User: I have a nanobody designed against the head decoration protein of Sphingobium yanoikuyae.

Target: MNDLAPLMTDTIGAWVKPYKRTATGMPIKGDVITYSAHITYAPDMRRSQVPGASSTVLTAPAATVWLVDHPGIVAVGDIFTLPDGSDLKAARTERRSNGINTITKVFLS

Starting nanobody: EVQLVESGGGLVQAGGSLRLSCVASGITLEDDLLAWYRQPPGNERDWVATIHETEINYADSVKGRFTVSRDNAKNTLYLQMNSLEPEDTATYYCWDLDEVIWGQGTLVTVSS

Computed backbone of the complex, before any changes:
């Protein structure tokens, strides 16, 4: 009865761990695995990435991602490439299961 | 007890309007990804709409006719259906993706 595939109308790219890093510790993009997902964006955040925008109250994520039956554990700091090509990090994750499906919710910033 | 309860279905003439409600208990809808689905008689379930915060998306077949809204104070999701057509006849379900649950459905029948 749970048919969640129609909700997963987006794709997201998970950077494959372990990451290689620069001398200063910045992660270097390597292989990326794509997954079906549902993604919502903060309306002001997408437009505010352009110069001159400064959010005065910015506790909301830049994007929120739902993954169905994701094969791994998403940890804080994991890097994802969104459909627009931007790279964002998991700031918070949540996971819930009904015994049949597991939903991973990822807050990207 | 955690549940979603749909209501507001019934028999309506083509061109008419109907508002469905989905009341949640035991959970809070405010921050969740919510959806309306429908299952026409003898057919597979069709996605109708999603809502998360202010982002709302509709299936092409219902755009301009259906409107989703949420009342956080009443913990209730709504589907306003206007300009109803016989092909909108279905059992309508609300889903909370974050909680991975759905309701029992409410039947909408649109007659000519």
């Amino acid at each position: 009865m749970n048919d969640l595939a129609p909700l997963m109308t987006d794709t997201i790219g998970a950077w494959v761990k372990p990451y290689k890093r620069t001398a200063t510790g910045m992660p270097i993009k390597g292989d990326v695995i794509t997954y079906s997902a549902h993604i919502t964006y903060a309306p002001d955040m997408r437009r505010s990435q352009v110069p001159g925008a400064s959010s005065t109250v910015l506790t909301a994520p830049a994007a929120t991602v739902w993954l169905v039956d994701h094969p791994g554990i998403v940890a804080v700091g994991d890097i994802f490439t969104l459909p627009d090509g931007s790279d964002l990090k998991a700031a918070r994750t949540e996971r819930r299961s009904n015994g049949i499906n597991t939903i991973t919710k990822v807050f990207l910033s | 007890e955690v549940q979603l309860v749909e209501s507001g279905g019934g028999l309506v003439q083509a061109g008419g309007s109907l508002r469905l409600s989905c009341v949640a208990s035991g959970i809070t809808l405010e921050d969740d990804l919510l959806a309306w689905y429908r299952q026409p008689p003898g057919n597979e379930r069709d996605w109708v709409a999603t809502i998360h915060e202010t982002e709302i998306n509709y299936a092409d077949s219902v755009k301009g006719r259906f409107t989703v809204s949420r009342d956080n104070a009443k913990n209730t999701l709504y589907l306003q259906m206007n300009s109803l057509e016989p092909e909108d006849t279905a059992t309508y379900y609300c889903w909370d993706l974050d909680e991975v649950i759905w309701g029992q459905g409410t039947l909408v029948t649109v007659s000519s």

How does it sit?

Expert: All structures and outcomes here come from computation, not from measured affinities. Numbering is sequential along each chain rather than by an antibody scheme.

The binder's L33 and H52 lie against the target's strands, around H38, T40 and W66. Its A35, Y37, W47 and L97 surround L7 in the target's N-terminal helix. In CDR3, D98 and E99 form salt bridges with target K105 and R96, while V100 rests on target I103.

User: The first candidate combines E55V and D98Y. In CDR2, E55 touches target T40 and hydrogen-bonds to the Y41 backbone. D98 hydrogen-bonds to target W66 and pairs with K105, close to the like-charged E94. What happens?

Expert: The pair is expected to reduce affinity sharply, and no reliable binding mode emerges. Lost polar contacts or tyrosine's bulk could be responsible, but the two mutations cannot be separated.

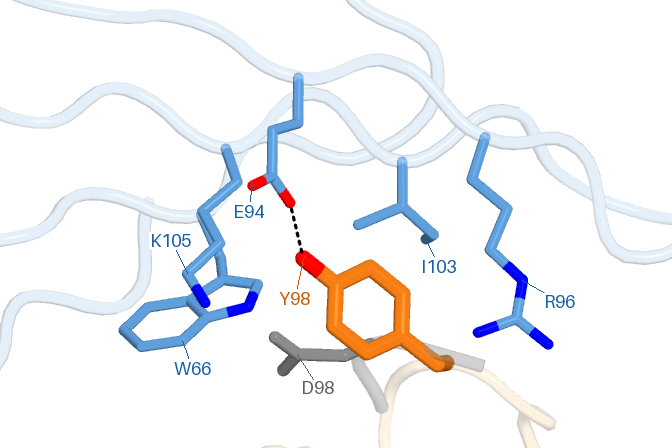
D98Y beside target W66, E94 and K105, with the old side chain gray, the new one orange and target residues blue. Here and below, any dashes link polar atoms that lie close in one sampled model; the text goes by what most predictions agree on, which may be fewer bonds.

User: What about L97V in CDR3? The leucine leans on target L7.

Expert: This is predicted to boost binding. The valine settles against target I103 instead, so a shorter, branched side chain may fit better here. This candidate becomes the parent sequence, the base for further mutations.

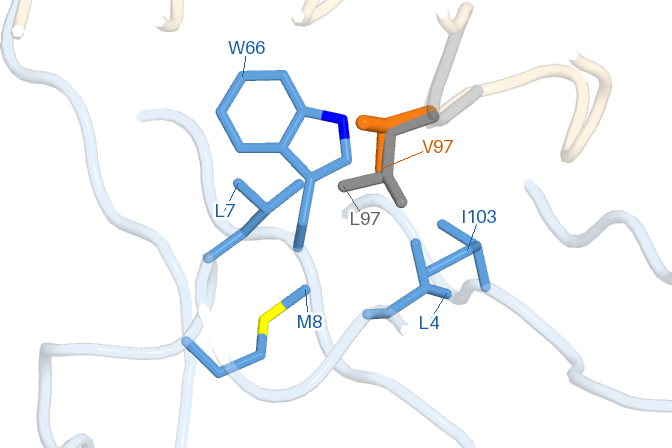
L97V with target L7, W66 and I103.

User: And L33F in CDR1, where leucine rests against target H38 and W66?

Expert: It is predicted to diminish binding greatly. Phenylalanine keeps both neighbors and reaches target L7, but the nanobody shifts, and H52 trades its hydrogen bond to target T40 for one to H38. The ring may be hard to accommodate in these surroundings.

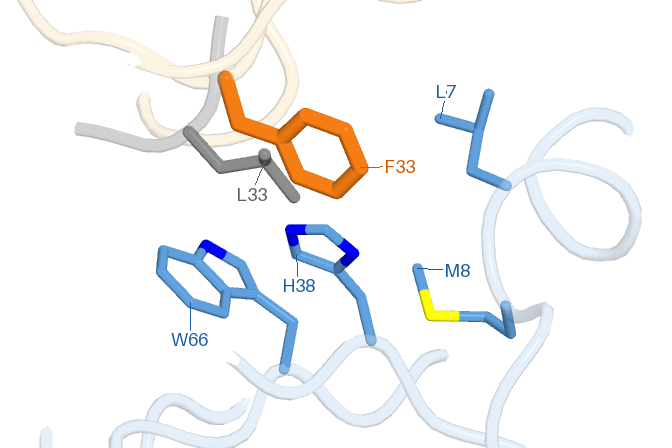
L33F with target L7, H38 and W66.

User: Binder H52, in CDR2, hydrogen-bonds to target T40 and also touches T64 and W66. How does H52Y fare?

Expert: On this parent sequence, it is expected to reduce affinity. Tyrosine touches the same residues but loses the hydrogen bond, perhaps with nothing to compensate.

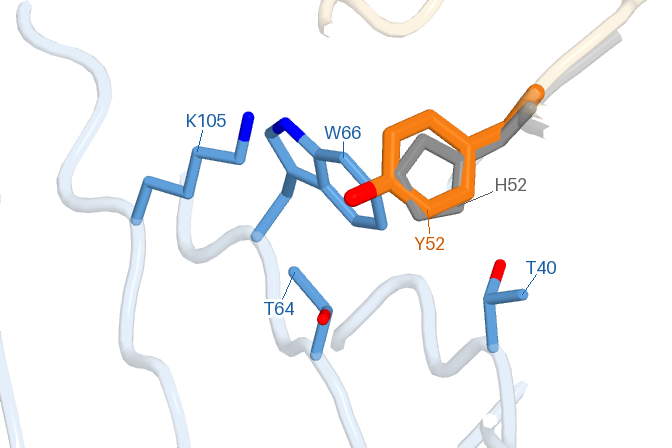
H52Y with target T40, T64 and W66.

User: What does D98E do? The aspartate bonds to target W66 and K105.

Expert: Although the charge is preserved, it is predicted to diminish binding severely, leaving no credible pose. The extra methylene may misplace the carboxylate or bring it nearer target E94.

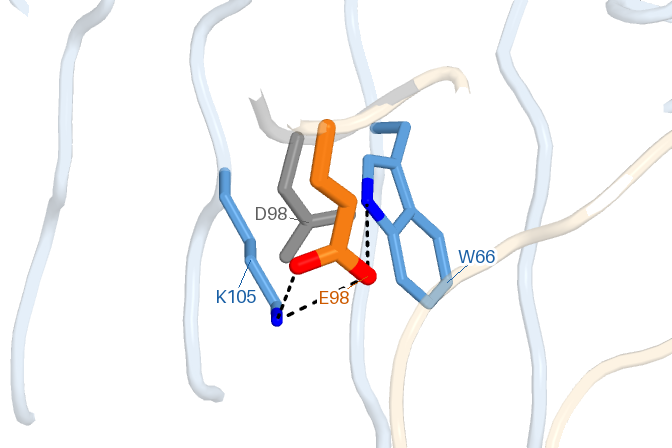
D98E with target W66 and K105.

User: Suppose H52W replaces the histidine lying on target T40, T64 and W66.

Expert: That is expected to reduce affinity substantially. The model finds no convincing placement, possibly because the indole is too wide for this spot.

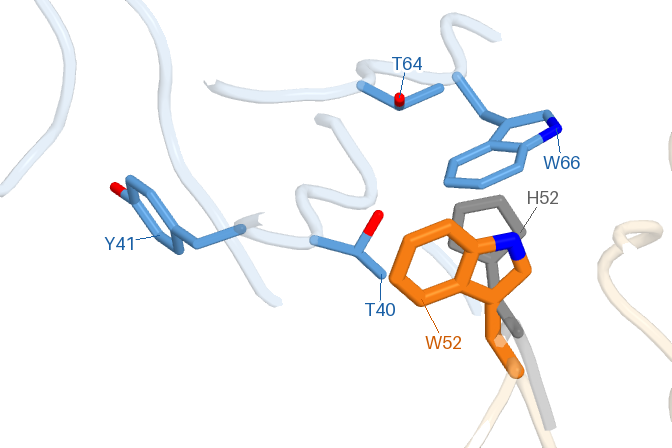
H52W with target T40, T64 and W66.

User: Next is L33F together with W95L. L33 touches target H38 and W66, and W95 in CDR3 lies on target L4.

Expert: Together they are predicted to boost binding, and both join L97V in the parent sequence. F33 spans target L7, H38 and W66, while L95 only grazes target L4 and L7. Binder W102 now reaches L4, and H52 bonds to target H38 instead of T40. Since L33F alone fares poorly, W95L makes the difference, perhaps by giving the target's N-terminal segment more room.

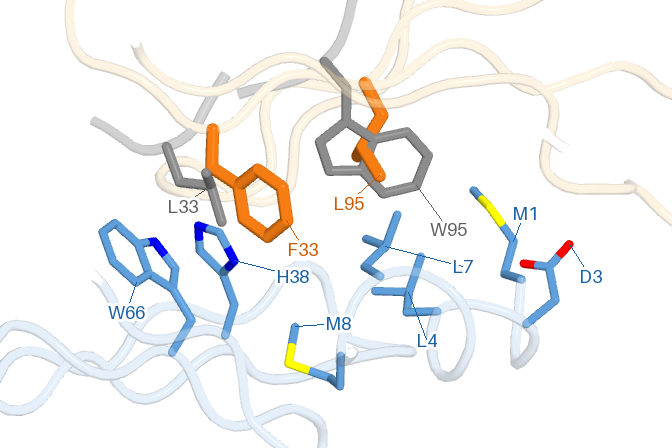
L33F and W95L with target L4, L7, H38 and W66.

User: With F33 against target L7, H38 and W66, what does F33W bring?

Expert: The mutation is expected to reduce affinity. Tryptophan adds target M8, but H52 stops packing against target H38, and E99 against target R96. The larger ring probably nudges its neighbors out of place.

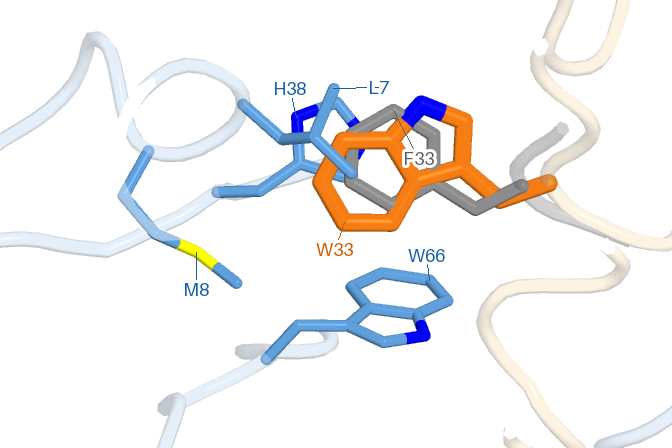
F33W with target L7, M8, H38 and W66.

User: Binder L95 only brushes target L4 and L7. How about L95D?

Expert: It is predicted to diminish binding steeply. Aspartate finds a hydrogen bond to target N2, but that probably cannot repay the cost of placing a charge beside two leucines. Even a position with little contact can be sensitive to chemistry.

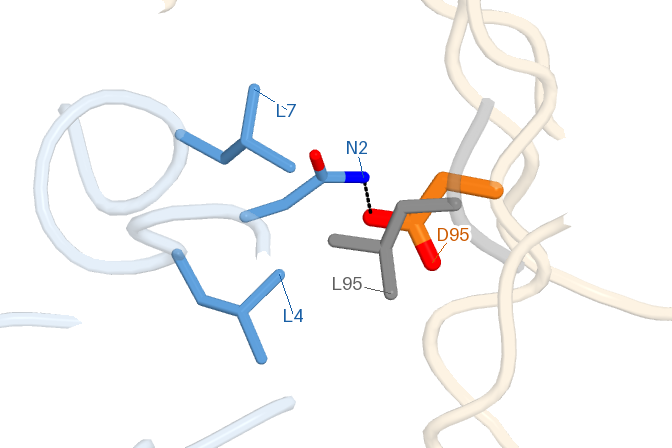
L95D with target N2, L4 and L7.

User: Now D98P with V100L. D98 bonds to target W66 and K105. V100 touches target R96, N98, N101 and I103, with a backbone hydrogen bond to N98.

Expert: The pair is expected to leave affinity about the same, so the parent sequence stays. Proline still touches target W66 but gives up the hydrogen bond and salt bridge. Leucine keeps the backbone bond and trades target R96 for S97 and T102. Its packing might offset those losses, or a compact proline might simply fit. Either way, the salt bridge is dispensable in this combination.

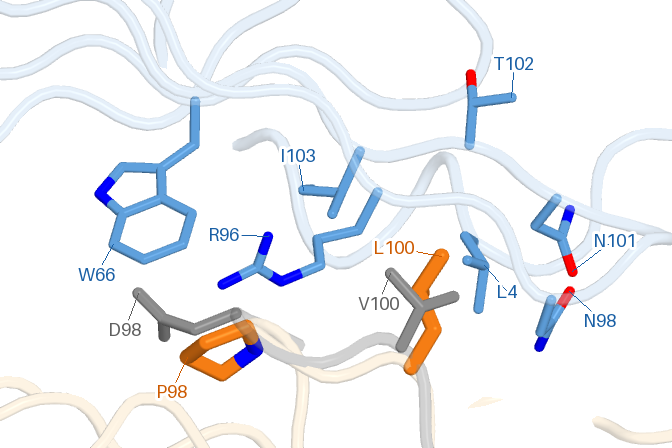
D98P and V100L with target W66, N98, N101 and I103.

User: What if V100S replaces that valine among target R96, N98, N101 and I103?

Expert: This is predicted to diminish binding markedly. Serine keeps its contact and backbone bond with target N98 but loses the other neighbors. The site seems to need nonpolar bulk as well as the backbone bond.

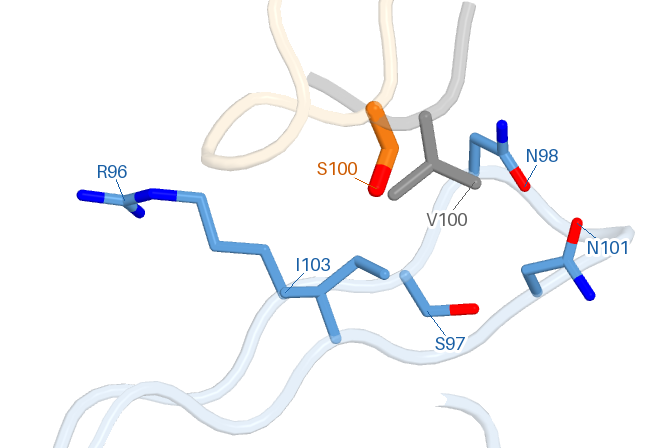
V100S with target R96, N98, N101 and I103.

User: And F33L, swapping the ring on target L7, H38 and W66 back to leucine?

Expert: Predicted binding is essentially unchanged, and the parent sequence keeps F33. Leucine loses target L7, but binder W47 picks it up, and H52 regains its bond to target T40. This candidate retains W95L, which points to that mutation as the source of the pair's earlier gain.

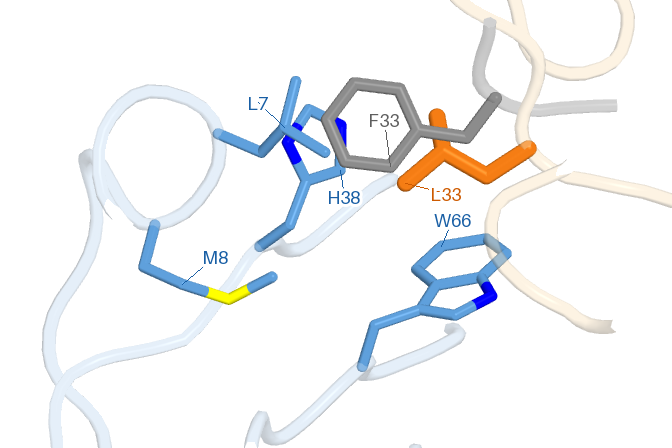
F33L with target L7, H38 and W66.

User: Consider L95I plus V97R. L95 skims target L4 and L7, and V97 now contacts target L7 and I103.

Expert: This candidate is expected to reduce affinity drastically, with no dependable pose. A long, charged arginine between nonpolar residues is a plausible cause, though isoleucine's different branching could contribute.

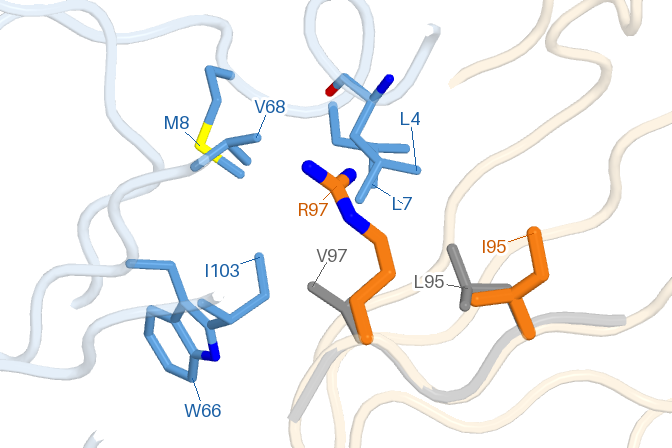
L95I and V97R overlaid on the parent sequence's pose, with target L4, L7 and I103.

User: What about F33G with T50V? F33 covers target L7, H38 and W66, while T50 in CDR2 hardly reaches L7.

Expert: They are predicted to diminish binding by a wide margin. V50 meets target L7 and H38, but G33 scarcely contacts W66, and Y37 moves its hydrogen bond from the backbone of target D3 to that of L7. The gap left by the ring is a likely cause, although neither mutation is tested alone.

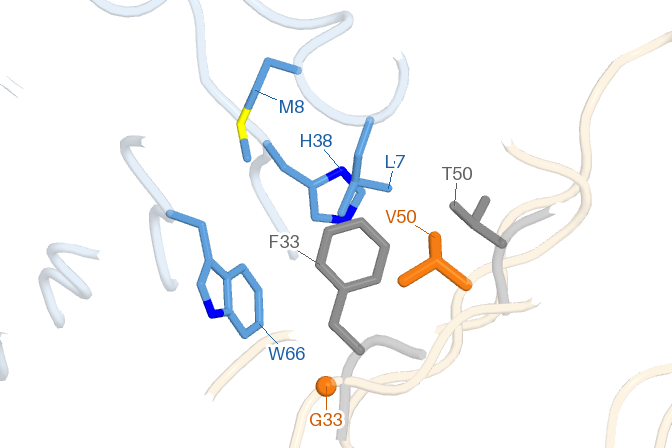
F33G and T50V with target L7, H38 and W66.

User: And F33S alone, at that same contact with target L7, H38 and W66?

Expert: It is expected to reduce affinity heavily, and the complex has no well-defined arrangement. A small polar side chain presumably leaves this largely nonpolar patch uncovered.

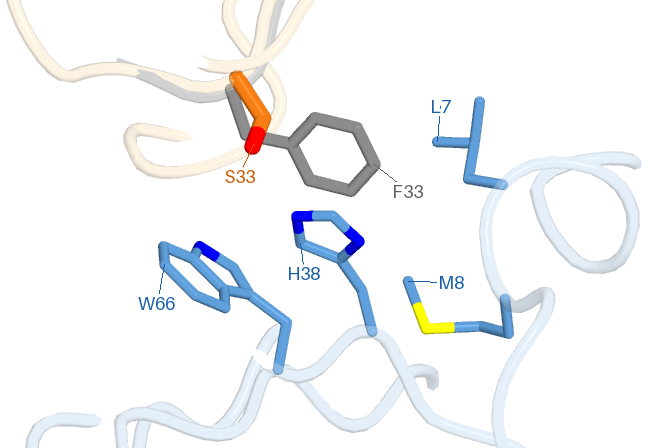
F33S overlaid on the parent sequence's pose, with target L7, H38 and W66.

User: How does H52Y behave on the current parent sequence? Here the histidine hydrogen-bonds to target H38 and touches T40 and W66.

Expert: This time it is predicted to boost binding, so it is carried forward. Y52 lies on target T40 and W66. Binder E55 takes over hydrogen bonding to target H38, R45 gains a salt bridge with target D3, and W47 meets target L7. The reversal must involve L33F, W95L or both, which may let the interface settle differently around tyrosine.

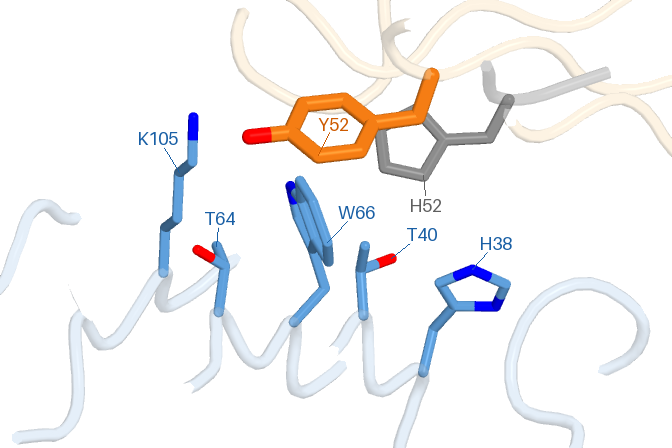
H52Y with target H38, T40 and W66.

User: Then what does Y52T do, given that the tyrosine rests on target T40 and W66?

Expert: It is expected to have little effect on affinity, and Y52 stays. Threonine touches only T40, and binder E55 still contacts that residue but loses its hydrogen bond to it. A ring against target W66 seems optional at this position.

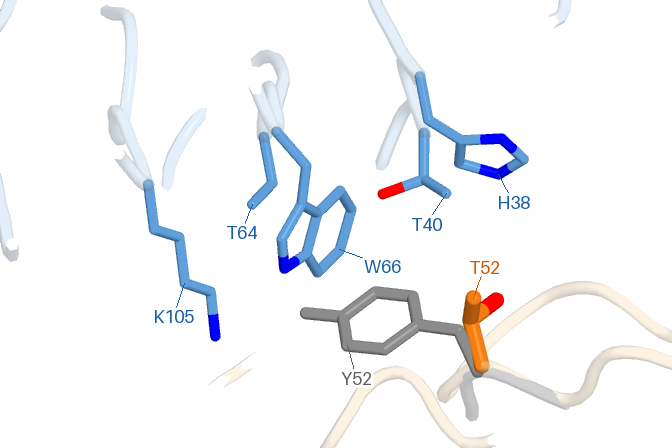
Y52T with target H38, T40 and W66.

User: What of F33Q, replacing the phenylalanine on target L7, H38 and W66?

Expert: That is predicted to diminish binding strongly, without a trustworthy pose. Glutamine is about as large as leucine, so its polar amide is a likelier problem than its size.

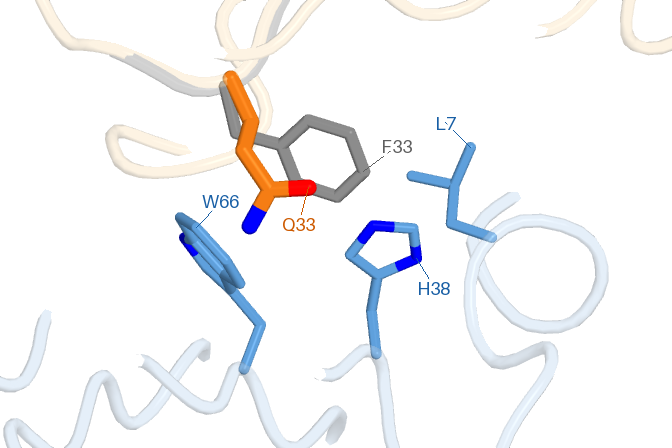
F33Q overlaid on the parent sequence's pose, with target L7, H38 and W66.

User: And Y52N, again at the contact with target T40 and W66?

Expert: Expected affinity stays roughly level, so the parent sequence is kept. Asparagine makes only glancing contact with target H38 and T40, and E55 loses its bond to T40. The contacts do not explain why this matches tyrosine when histidine falls short.

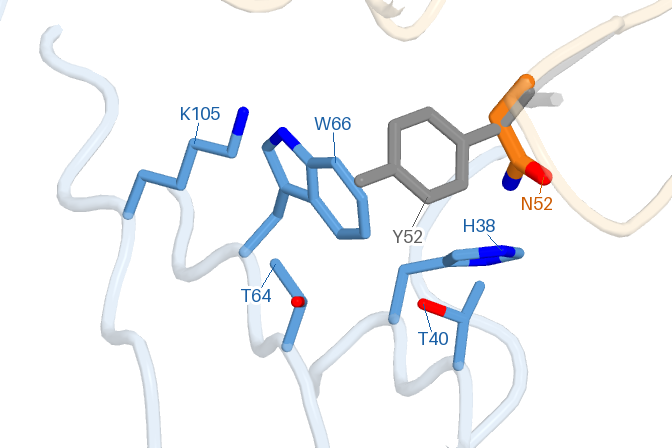
Y52N with target H38, T40 and W66.

User: Which design is best overall, and what does this target want from a binder?

Expert: The best carries L33F, H52Y, W95L and L97V. It is expected to enhance affinity greatly over the starting design, and its interface is modelled with confidence.

Final nanobody: EVQLVESGGGLVQAGGSLRLSCVASGITLEDDFLAWYRQPPGNERDWVATIYETEINYADSVKGRFTVSRDNAKNTLYLQMNSLEPEDTATYYCLDVDEVIWGQGTLVTVSS

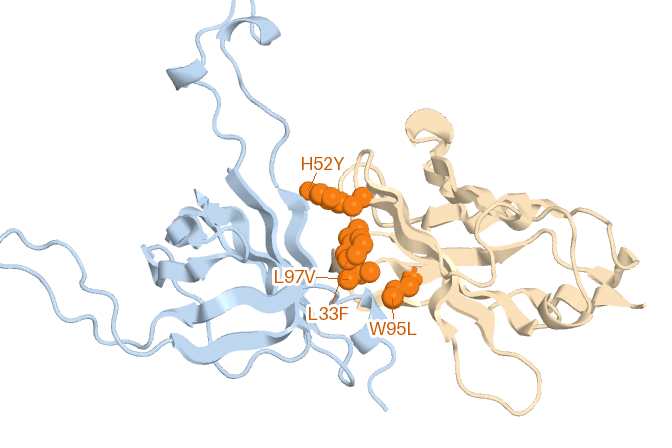
The whole final complex, with the target pale blue, the binder pale orange and side chains that differ from the start as orange spheres.

The predictions favor moderately sized nonpolar side chains facing target L7, W66 and I103. Binder position 33 takes leucine or, alongside L95, phenylalanine. Position 95 prefers leucine to tryptophan, and 97 prefers valine to leucine. Position 100 suits valine, with leucine tolerated alongside P98, and bonds through its backbone to target N98.

Polar contacts surround this core. Binder Y37 and R45 hold target D3, E55 bonds to target H38 and T40, D98 to target W66 and K105, and E99 to target R96, though most of these are not tested individually. Position 52 is permissive in the final setting, accepting tyrosine, threonine or asparagine.

The predictions argue against polar or tiny residues at binder position 33, aspartate at 95, glutamate at 98, serine at 100, and tryptophan at 33 or 52. Arginine at 97 is also suspect, though seen only in a pair. Above all, they favor a snug fit over added bulk, with each mutation judged alongside its neighbors.